The binder covered a face of the bacterial cold shock-like protein CspA where aromatic side chains lay exposed on a β-sheet, bordered by lysines and an acidic loop. All structures and binding outcomes here were computational predictions, and none was measured experimentally.

Target sequence: MELGKLKWFNVEKGYGFISPSNGSGDDVFVHISTLNDAKIDPSTFKEGQRVSFDLTTNKQGKVSAINLKLIADGA

Starting minibinder, 80 residues: SSALRRTFLVIARLENSPEPRIYIALFDKRKGTLTLFDVRTRKAEEFPAKDNVDQVIFFRLEEILGGEIEEIEILEIAAN

Structure prediction before any mutation:
């Protein structure tokens, strides 16, 4: 389980990035399907929203967020 | 780079295709966009991108190409 904040998310194109809180330095890609799976309304997902998430890695070594959960708003 | 515009040559090799897919990607920092120009079809599509340009290129191409990318090379060829 990782902690972070939404850096930016574009609802029309359906993706964005999370800034991890642990100082890892690498932003984490998040697709709108992850919000849908978590039953999060994408229109309310704002920059600075604190989140918890897990990492998944594809065959090319690229990481993205899954199992997204909102944590008390830290905007 | 602090450049306002960054241009990339993008070469994607697919597992089931002998020919690579070649794009020109333009990052425009002021607009907050990335444009992918398909050199074969001469069609372009614009996407939001405030940062993480290499990741935006990859994940957009994964969606466009059906997730079959075997290898991708992203080469910055201009910045100004």
């Amino acid at each position: 389980m990782e902690l972070g904040k939404l850096k930016w998310f574009n609802v029309e194109k359906g993706y964005g990035f999370i800034s991890p809180s642990n100082g890892s330095g690498d932003d984490v890609f998040v697709h709108i399907s992850t919000l849908n799976d978590a039953k999060i309304d994408p229109s309310t997902f704002k920059e600075g929203q604190r989140v918890s998430f897990d990492l998944t890695t594809n065959k090319q070594g690229k990481v993205s967020a899954i199992n997204l959960k909102l944590i008390a708003d830290g905007a | 780079s602090s450049a306002l515009r960054r241009t990339f040559l993008v070469i994607a090799r697919l597992e089931n295709s002998p020919e690579p897919r070649i794009y020109i990607a333009l990052f425009d920092k002021r607009k907050g966009t990335l444009t992918l120009f398909d050199v074969r079809t001469r069609k372009a599509e614009e996407f939001p991108a405030k940062d993480n340009v290499d990741q935006v290129i990859f994940f957009r191409l994964e969606e466009i190409l059906g997730g079959e990318i075997e290898e991708i090379e992203i080469l910055e060829i201009a910045a100004n």

The binder's fourth strand and the following loop ran past target Lys7, Trp8, Asn10, Lys13 and Tyr15. Its helix lay over target Tyr15, Phe17 and Phe29 and reached the region from Asn58 to Lys62. Each candidate carried substitutions in the binder and was compared with the parent, the best design up to that point.

The N52Q candidate ranked far worse than the starting design. Binder Asn52, in the loop before the helix, had rested against target Phe17 and Asp27 and hydrogen-bonded to the latter. Glutamine kept the amide but added a methylene, and no reliable complex emerged, suggesting that reach mattered here.

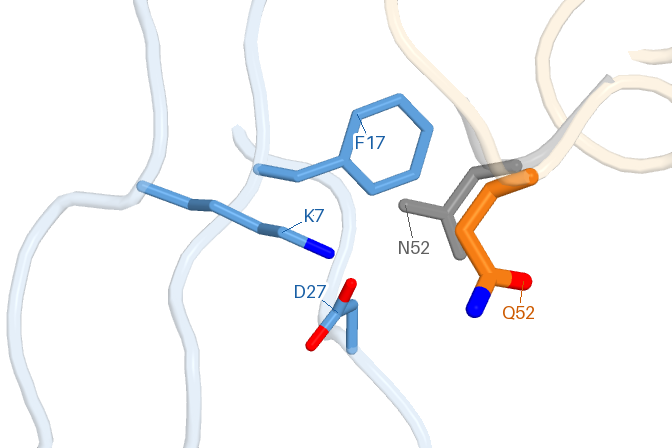
N52Q laid onto the earlier design's pose near target Lys7, Phe17 and Asp27, with the old side chain gray, the new one orange and target residues blue, as in all close-ups. Here and below, any dashes link polar atoms that lie close in one sampled model; the text follows the consensus of the predictions, so the two can differ.

R60M was predicted to bind more tightly and became the parent. In the helix, Arg60 had contacted target Tyr15, whereas methionine reached both Tyr15 and Phe29. A flexible, uncharged side chain probably suited these rings better. Binder Glu46 also gained a backbone hydrogen bond to target Lys13 and binder Phe59 met target Ser64, while binder Asp51 lost its hydrogen bond to target Trp8.

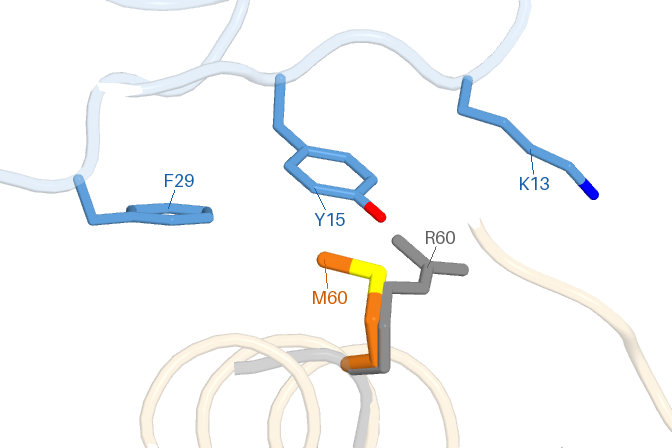
R60M with target Lys13, Tyr15 and Phe29.

F58E scored far below the parent. The helix residue Phe58 had lain against target Asn58, Gln60 and Lys62, and with glutamate the binder could not be placed with confidence. A charge complementary to the lysine apparently could not replace the ring's broad surface.

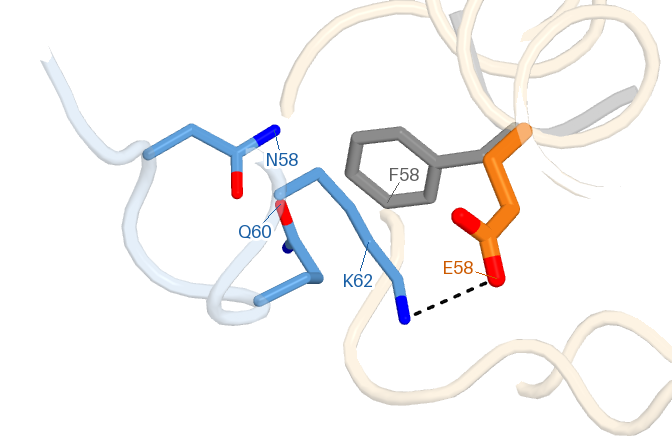
F58E with target Asn58, Gln60 and Lys62.

V56G was predicted to weaken binding greatly. Val56 had pointed from the helix onto target Tyr15 and Phe17, and the glycine version had no dependable binding mode. Losing the side chain probably left a gap over the rings and may also have loosened the helix.

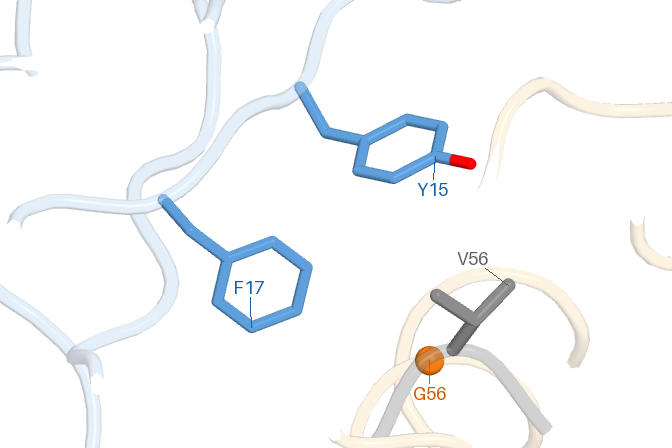
V56G with target Tyr15 and Phe17.

With F59E, the candidate ranked much worse. Phe59 in the helix had covered target Phe29, Lys62 and Ser64; with glutamate, the docking became uncertain. The likely cost was trading contact between aromatic rings for a carboxylate that prefers water.

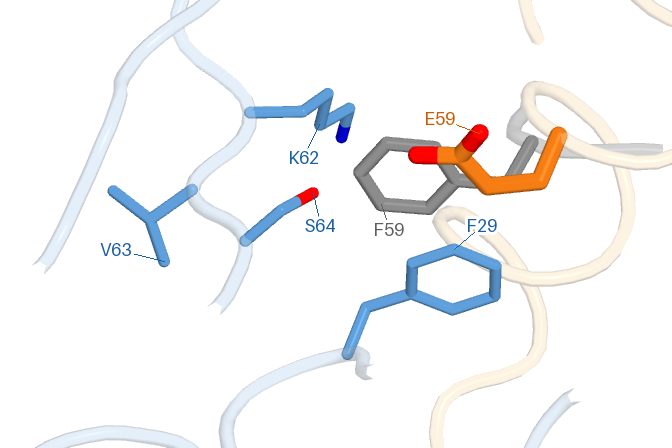
F59E with target Phe29, Lys62, Val63 and Ser64.

N52S was predicted to bind more weakly. Serine preserved the loop's contact with target Phe17 but lost the hydrogen bond to Asp27. Its hydroxyl was presumably too close to the backbone to stand in for the asparagine amide.

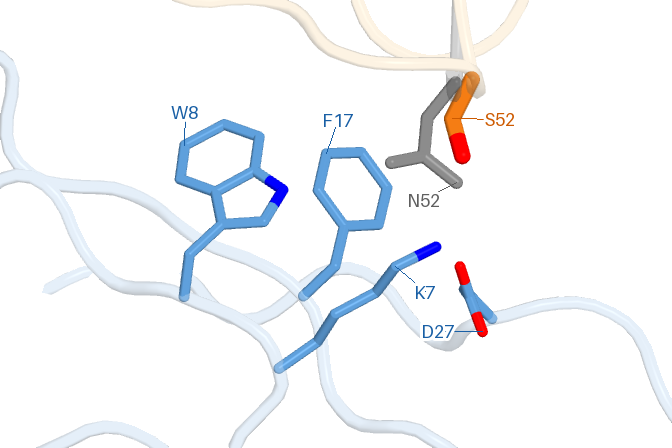
N52S with target Lys7, Trp8, Phe17 and Asp27.

Q55I scored below the parent. Gln55, in the helix, had touched target Phe17 and hydrogen-bonded to the backbone of target Asp27. Isoleucine kept Phe17 and added Phe29 but could not make that bond, and binder Phe59 lost touch with target Ser64. The extra nonpolar contact seemed insufficient compensation.

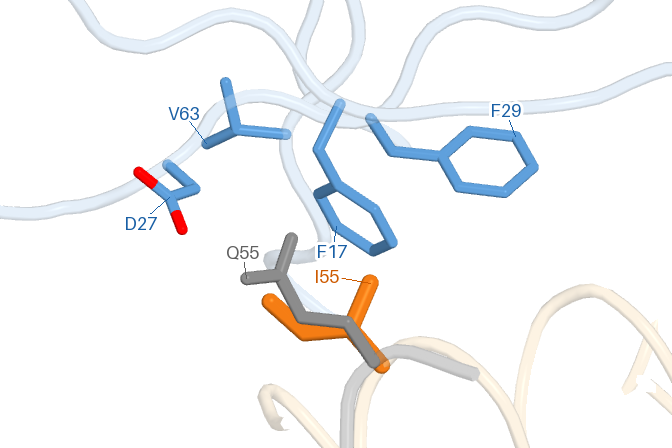
Q55I with target Phe17, Asp27, Phe29 and Val63.

K50R ranked better and was carried forward alongside R60M. Both lysine and arginine at this loop position leaned on target Trp8, so the contacts did not explain the gain. Arginine's flat guanidinium group can stack well on tryptophan, which offered one possible reason.

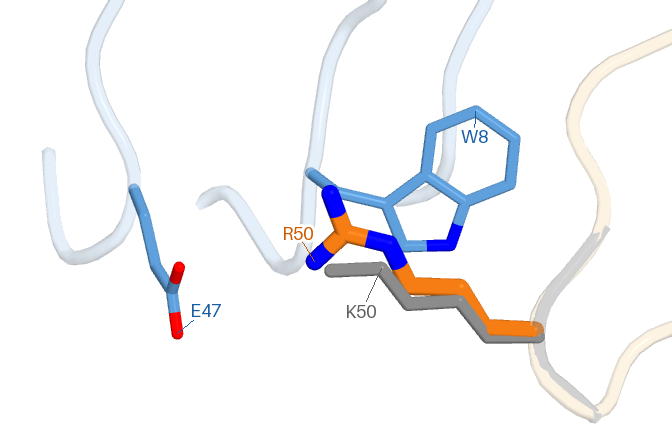
K50R with target Trp8 and Glu47.

Together, D51G, N52G and Q55Y were predicted to bind far more weakly. The loop lost the salt bridge from Asp51 to target Lys7 and the hydrogen bond from Asn52 to target Asp27, leaving glycines that only grazed target Phe17. Tyr55 met target Phe17, Lys62 and Val63, bonding to the backbone of Val63 instead of Asp27. Neither this nor new contacts elsewhere, including a salt bridge from binder Asp54 to target Lys62, appeared to offset the losses, though no single substitution could be blamed.

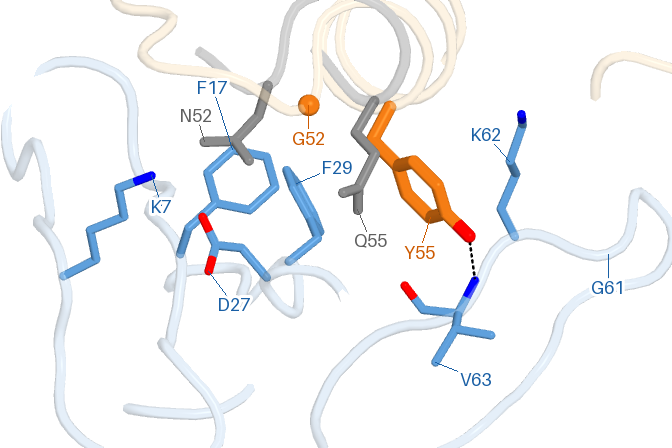
Q55Y and N52G with target Lys7, Phe17, Asp27, Phe29, Gly61, Lys62 and Val63.

P48W scored far below the parent. Pro48, on the fourth strand, had nestled among target Trp8, Asn10, Lys13 and Tyr15, with a backbone hydrogen bond to Tyr15. Tryptophan kept that bond and added one to Asn10, but packed only against Trp8 and Asn10. Binder Asp51 regained target Trp8, while binder Glu46 lost its bond to target Lys13. The larger ring probably fitted this niche poorly.

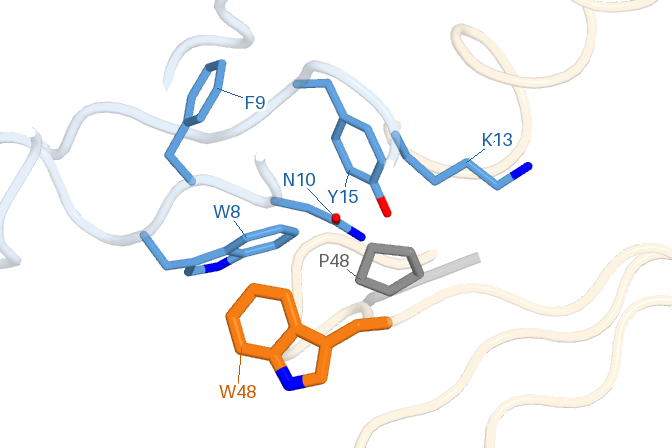
P48W with target Trp8, Phe9, Asn10, Lys13 and Tyr15.

N52G on its own ranked far worse. It removed the side chain that had touched target Phe17 and bonded to Asp27, and the model no longer settled on a trustworthy complex. Added loop flexibility may have compounded the loss.

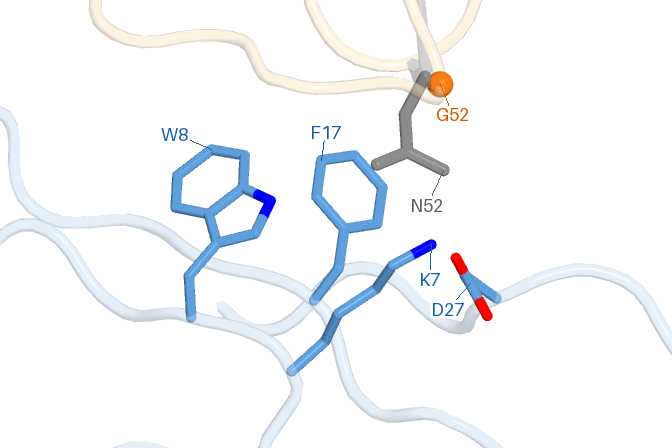
N52G with target Lys7, Trp8, Phe17 and Asp27.

Combining V56A, F59H and E70K was predicted to weaken binding sharply. Val56 had covered target Tyr15 and Phe17, Phe59 had covered target Phe29 and Lys62, and Glu70, on the fifth strand, had only brushed target Gln60. No convincing arrangement remained. Smaller or more polar helix residues plausibly covered the rings less well, but their effects could not be separated from the charge reversal.

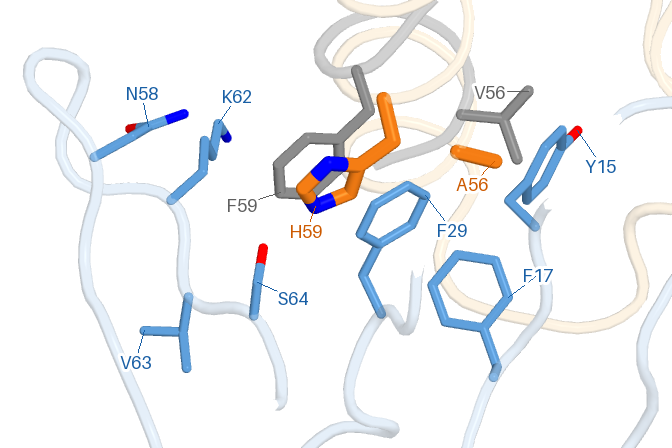
F59H and V56A with target Tyr15, Phe17, Phe29, Asn58, Lys62, Val63 and Ser64.

The P48V candidate ranked much worse. Proline's fit among target Trp8, Asn10, Lys13 and Tyr15 gave way to an uncertain placement of the whole binder. Since valine is similar in size, proline's ring shape or its restraint on the backbone probably mattered.

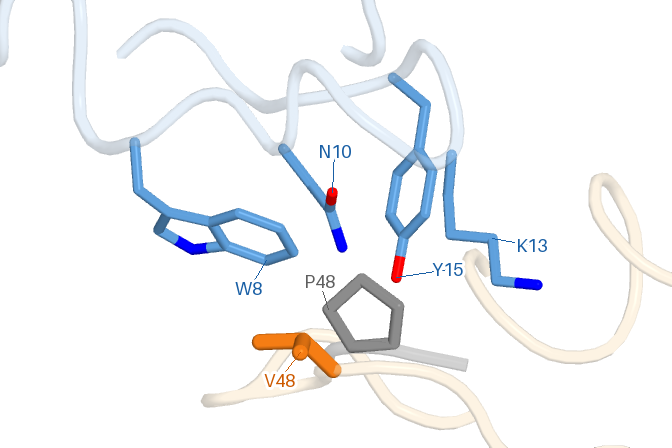
P48V with target Trp8, Asn10, Lys13 and Tyr15.

F58M was predicted to bind more weakly. Methionine retained target Gln60 and Lys62 but not Asn58, suggesting that it only partly replaced the ring. Along the interface, binder Glu45 and Glu46 lost their bonds to target Lys13, and binder Phe59 traded target Lys62 for Tyr15. Binder Phe47 settled against target Lys13 and Tyr15.

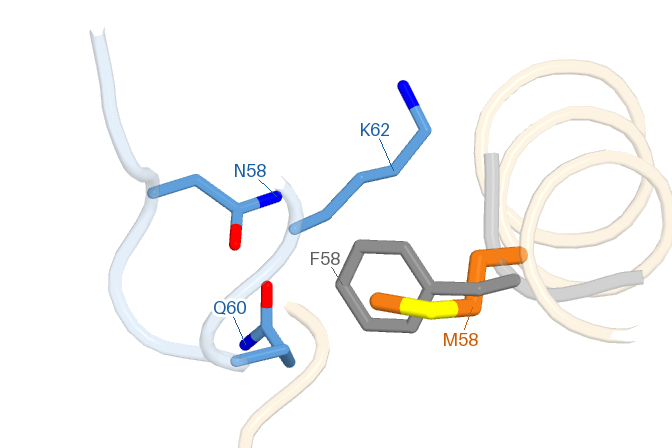
F58M with target Asn58, Gln60 and Lys62.

F47I scored far below the parent. Phe47, on the fourth strand, had made only glancing contact with target Tyr15, yet isoleucine left the binding mode unresolved. So little contact did not explain the drop; the ring may have supported the binder's own structure.

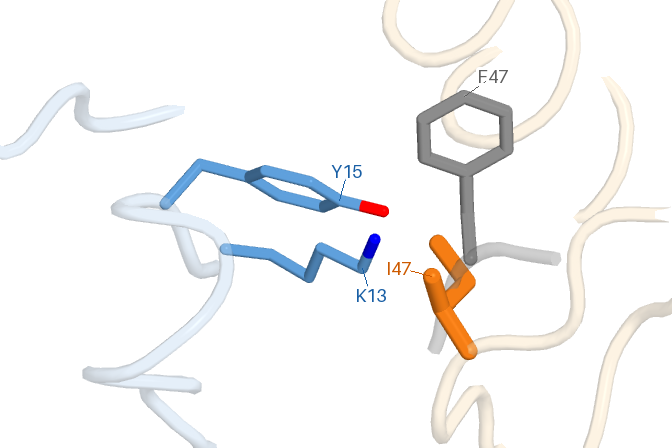
F47I with target Lys13 and Tyr15.

R50D, N52G and Q55Y together ranked worse. Asp50 kept arginine's contact with target Trp8, added a hydrogen bond to it, and took over the salt bridge to target Lys7 from binder Asp51. Gly52 lost target Asp27 and scarcely reached Phe17. Tyr55 spread over target Phe17, Phe29, Lys62 and Val63, bonding to the Val63 backbone, and binder Asp54 again paired with target Lys62. The setback was milder than with D51G, N52G and Q55Y, perhaps because Lys7 still had an acidic partner.

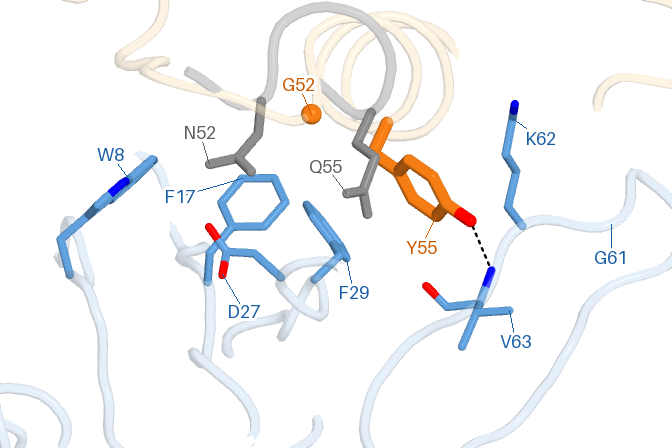
Q55Y and N52G with target Trp8, Phe17, Asp27, Phe29, Gly61, Lys62 and Val63.

S2N, F37L and E46D were jointly predicted to strengthen binding, and all were kept in the new parent. Neither position 2, in a loop, nor position 37, on the third strand, had lasting contact with the target before or after. On the fourth strand, Asp46 made the same backbone hydrogen bond to target Lys13 as glutamate had. These contacts did not account for the gain, and no individual substitution could be credited.

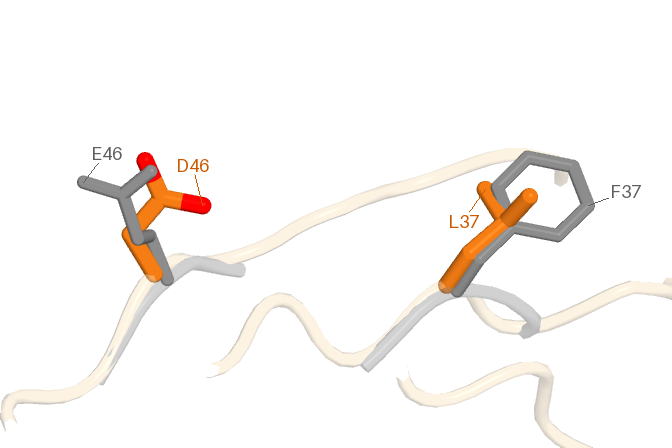
E46D and F37L, with no target residue near enough to be drawn.

N52F ranked far worse than this parent. Asparagine had touched target Phe17 and bonded to Asp27, but with phenylalanine no credible binding mode was found. Although the new ring might have paired with Phe17, it was bulky and offered the carboxylate no hydrogen bond, consistent with a need for a compact amide.

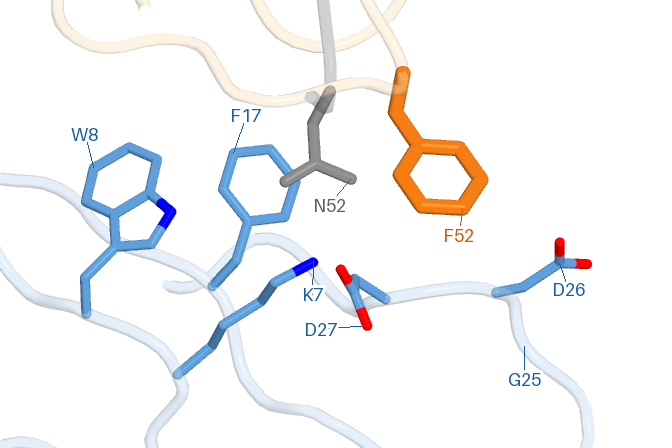
N52F with target Lys7, Trp8, Phe17, Gly25, Asp26 and Asp27.

F58L was predicted to bind much more weakly. Leucine held only target Lys62, giving up Asn58 and Gln60. Binder Arg50 also lost a salt bridge to target Glu47 that the parent had, and binder Met60 lost target Phe29. Hydrophobicity alone seemed inadequate without the ring's reach and flat shape.

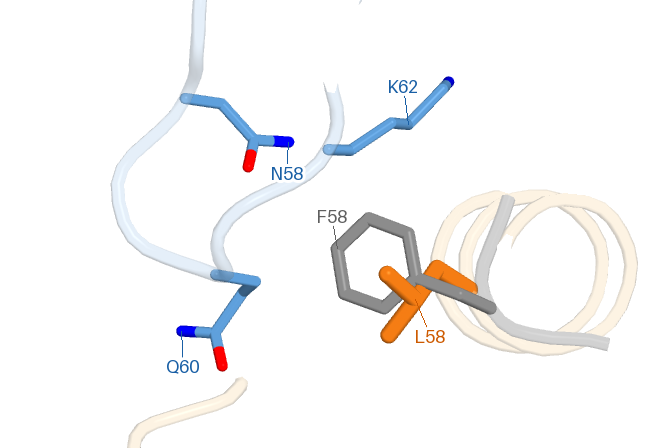
F58L with target Asn58, Gln60 and Lys62.

The best design overall carried S2N, F37L, E46D, K50R and R60M. It ranked far better than the starting design, and its interface was predicted with confidence.

Final sequence: SNALRRTFLVIARLENSPEPRIYIALFDKRKGTLTLLDVRTRKAEDFPARDNVDQVIFFMLEEILGGEIEEIEILEIAAN

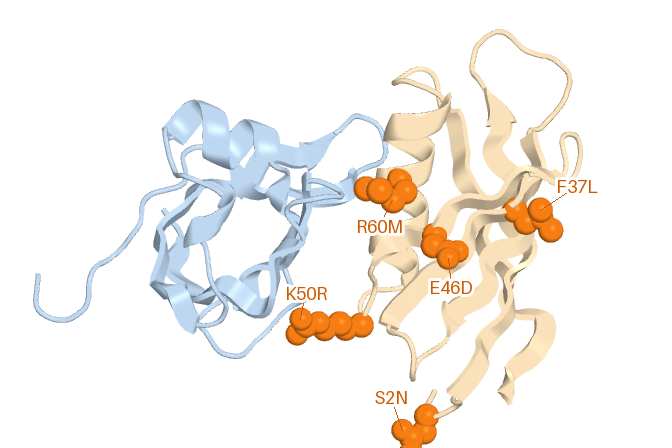
The whole final complex, with the target pale blue, the binder pale orange and side chains that differ from the start as orange spheres.

Against CspA, the predictions favored nonpolar cover for the target's Tyr15, Phe17 and Phe29, supplied by binder Val56, Phe59 and Met60, and an aromatic ring at binder position 58 spanning target Asn58, Gln60 and Lys62. They also favored proline at 48 in the niche beside target Trp8 and Tyr15, with phenylalanine before it. Amides at binder positions 52 and 55 suited the target's Asp27, with only asparagine holding up among the residues tried at 52. Around the rim, binder Arg50 met target Trp8 and Glu47, while binder Asp51, Glu45 and Glu15 paired with target Lys7, Lys13 and Lys59, respectively, although those acidic positions were never tested alone. The predictions argued against acids at 58 or 59, aliphatic replacements at 47 or 58, glycine at 52 or 56, swapping out Pro48, and giving up the hydrogen bonds to target Asp27 for extra nonpolar contact.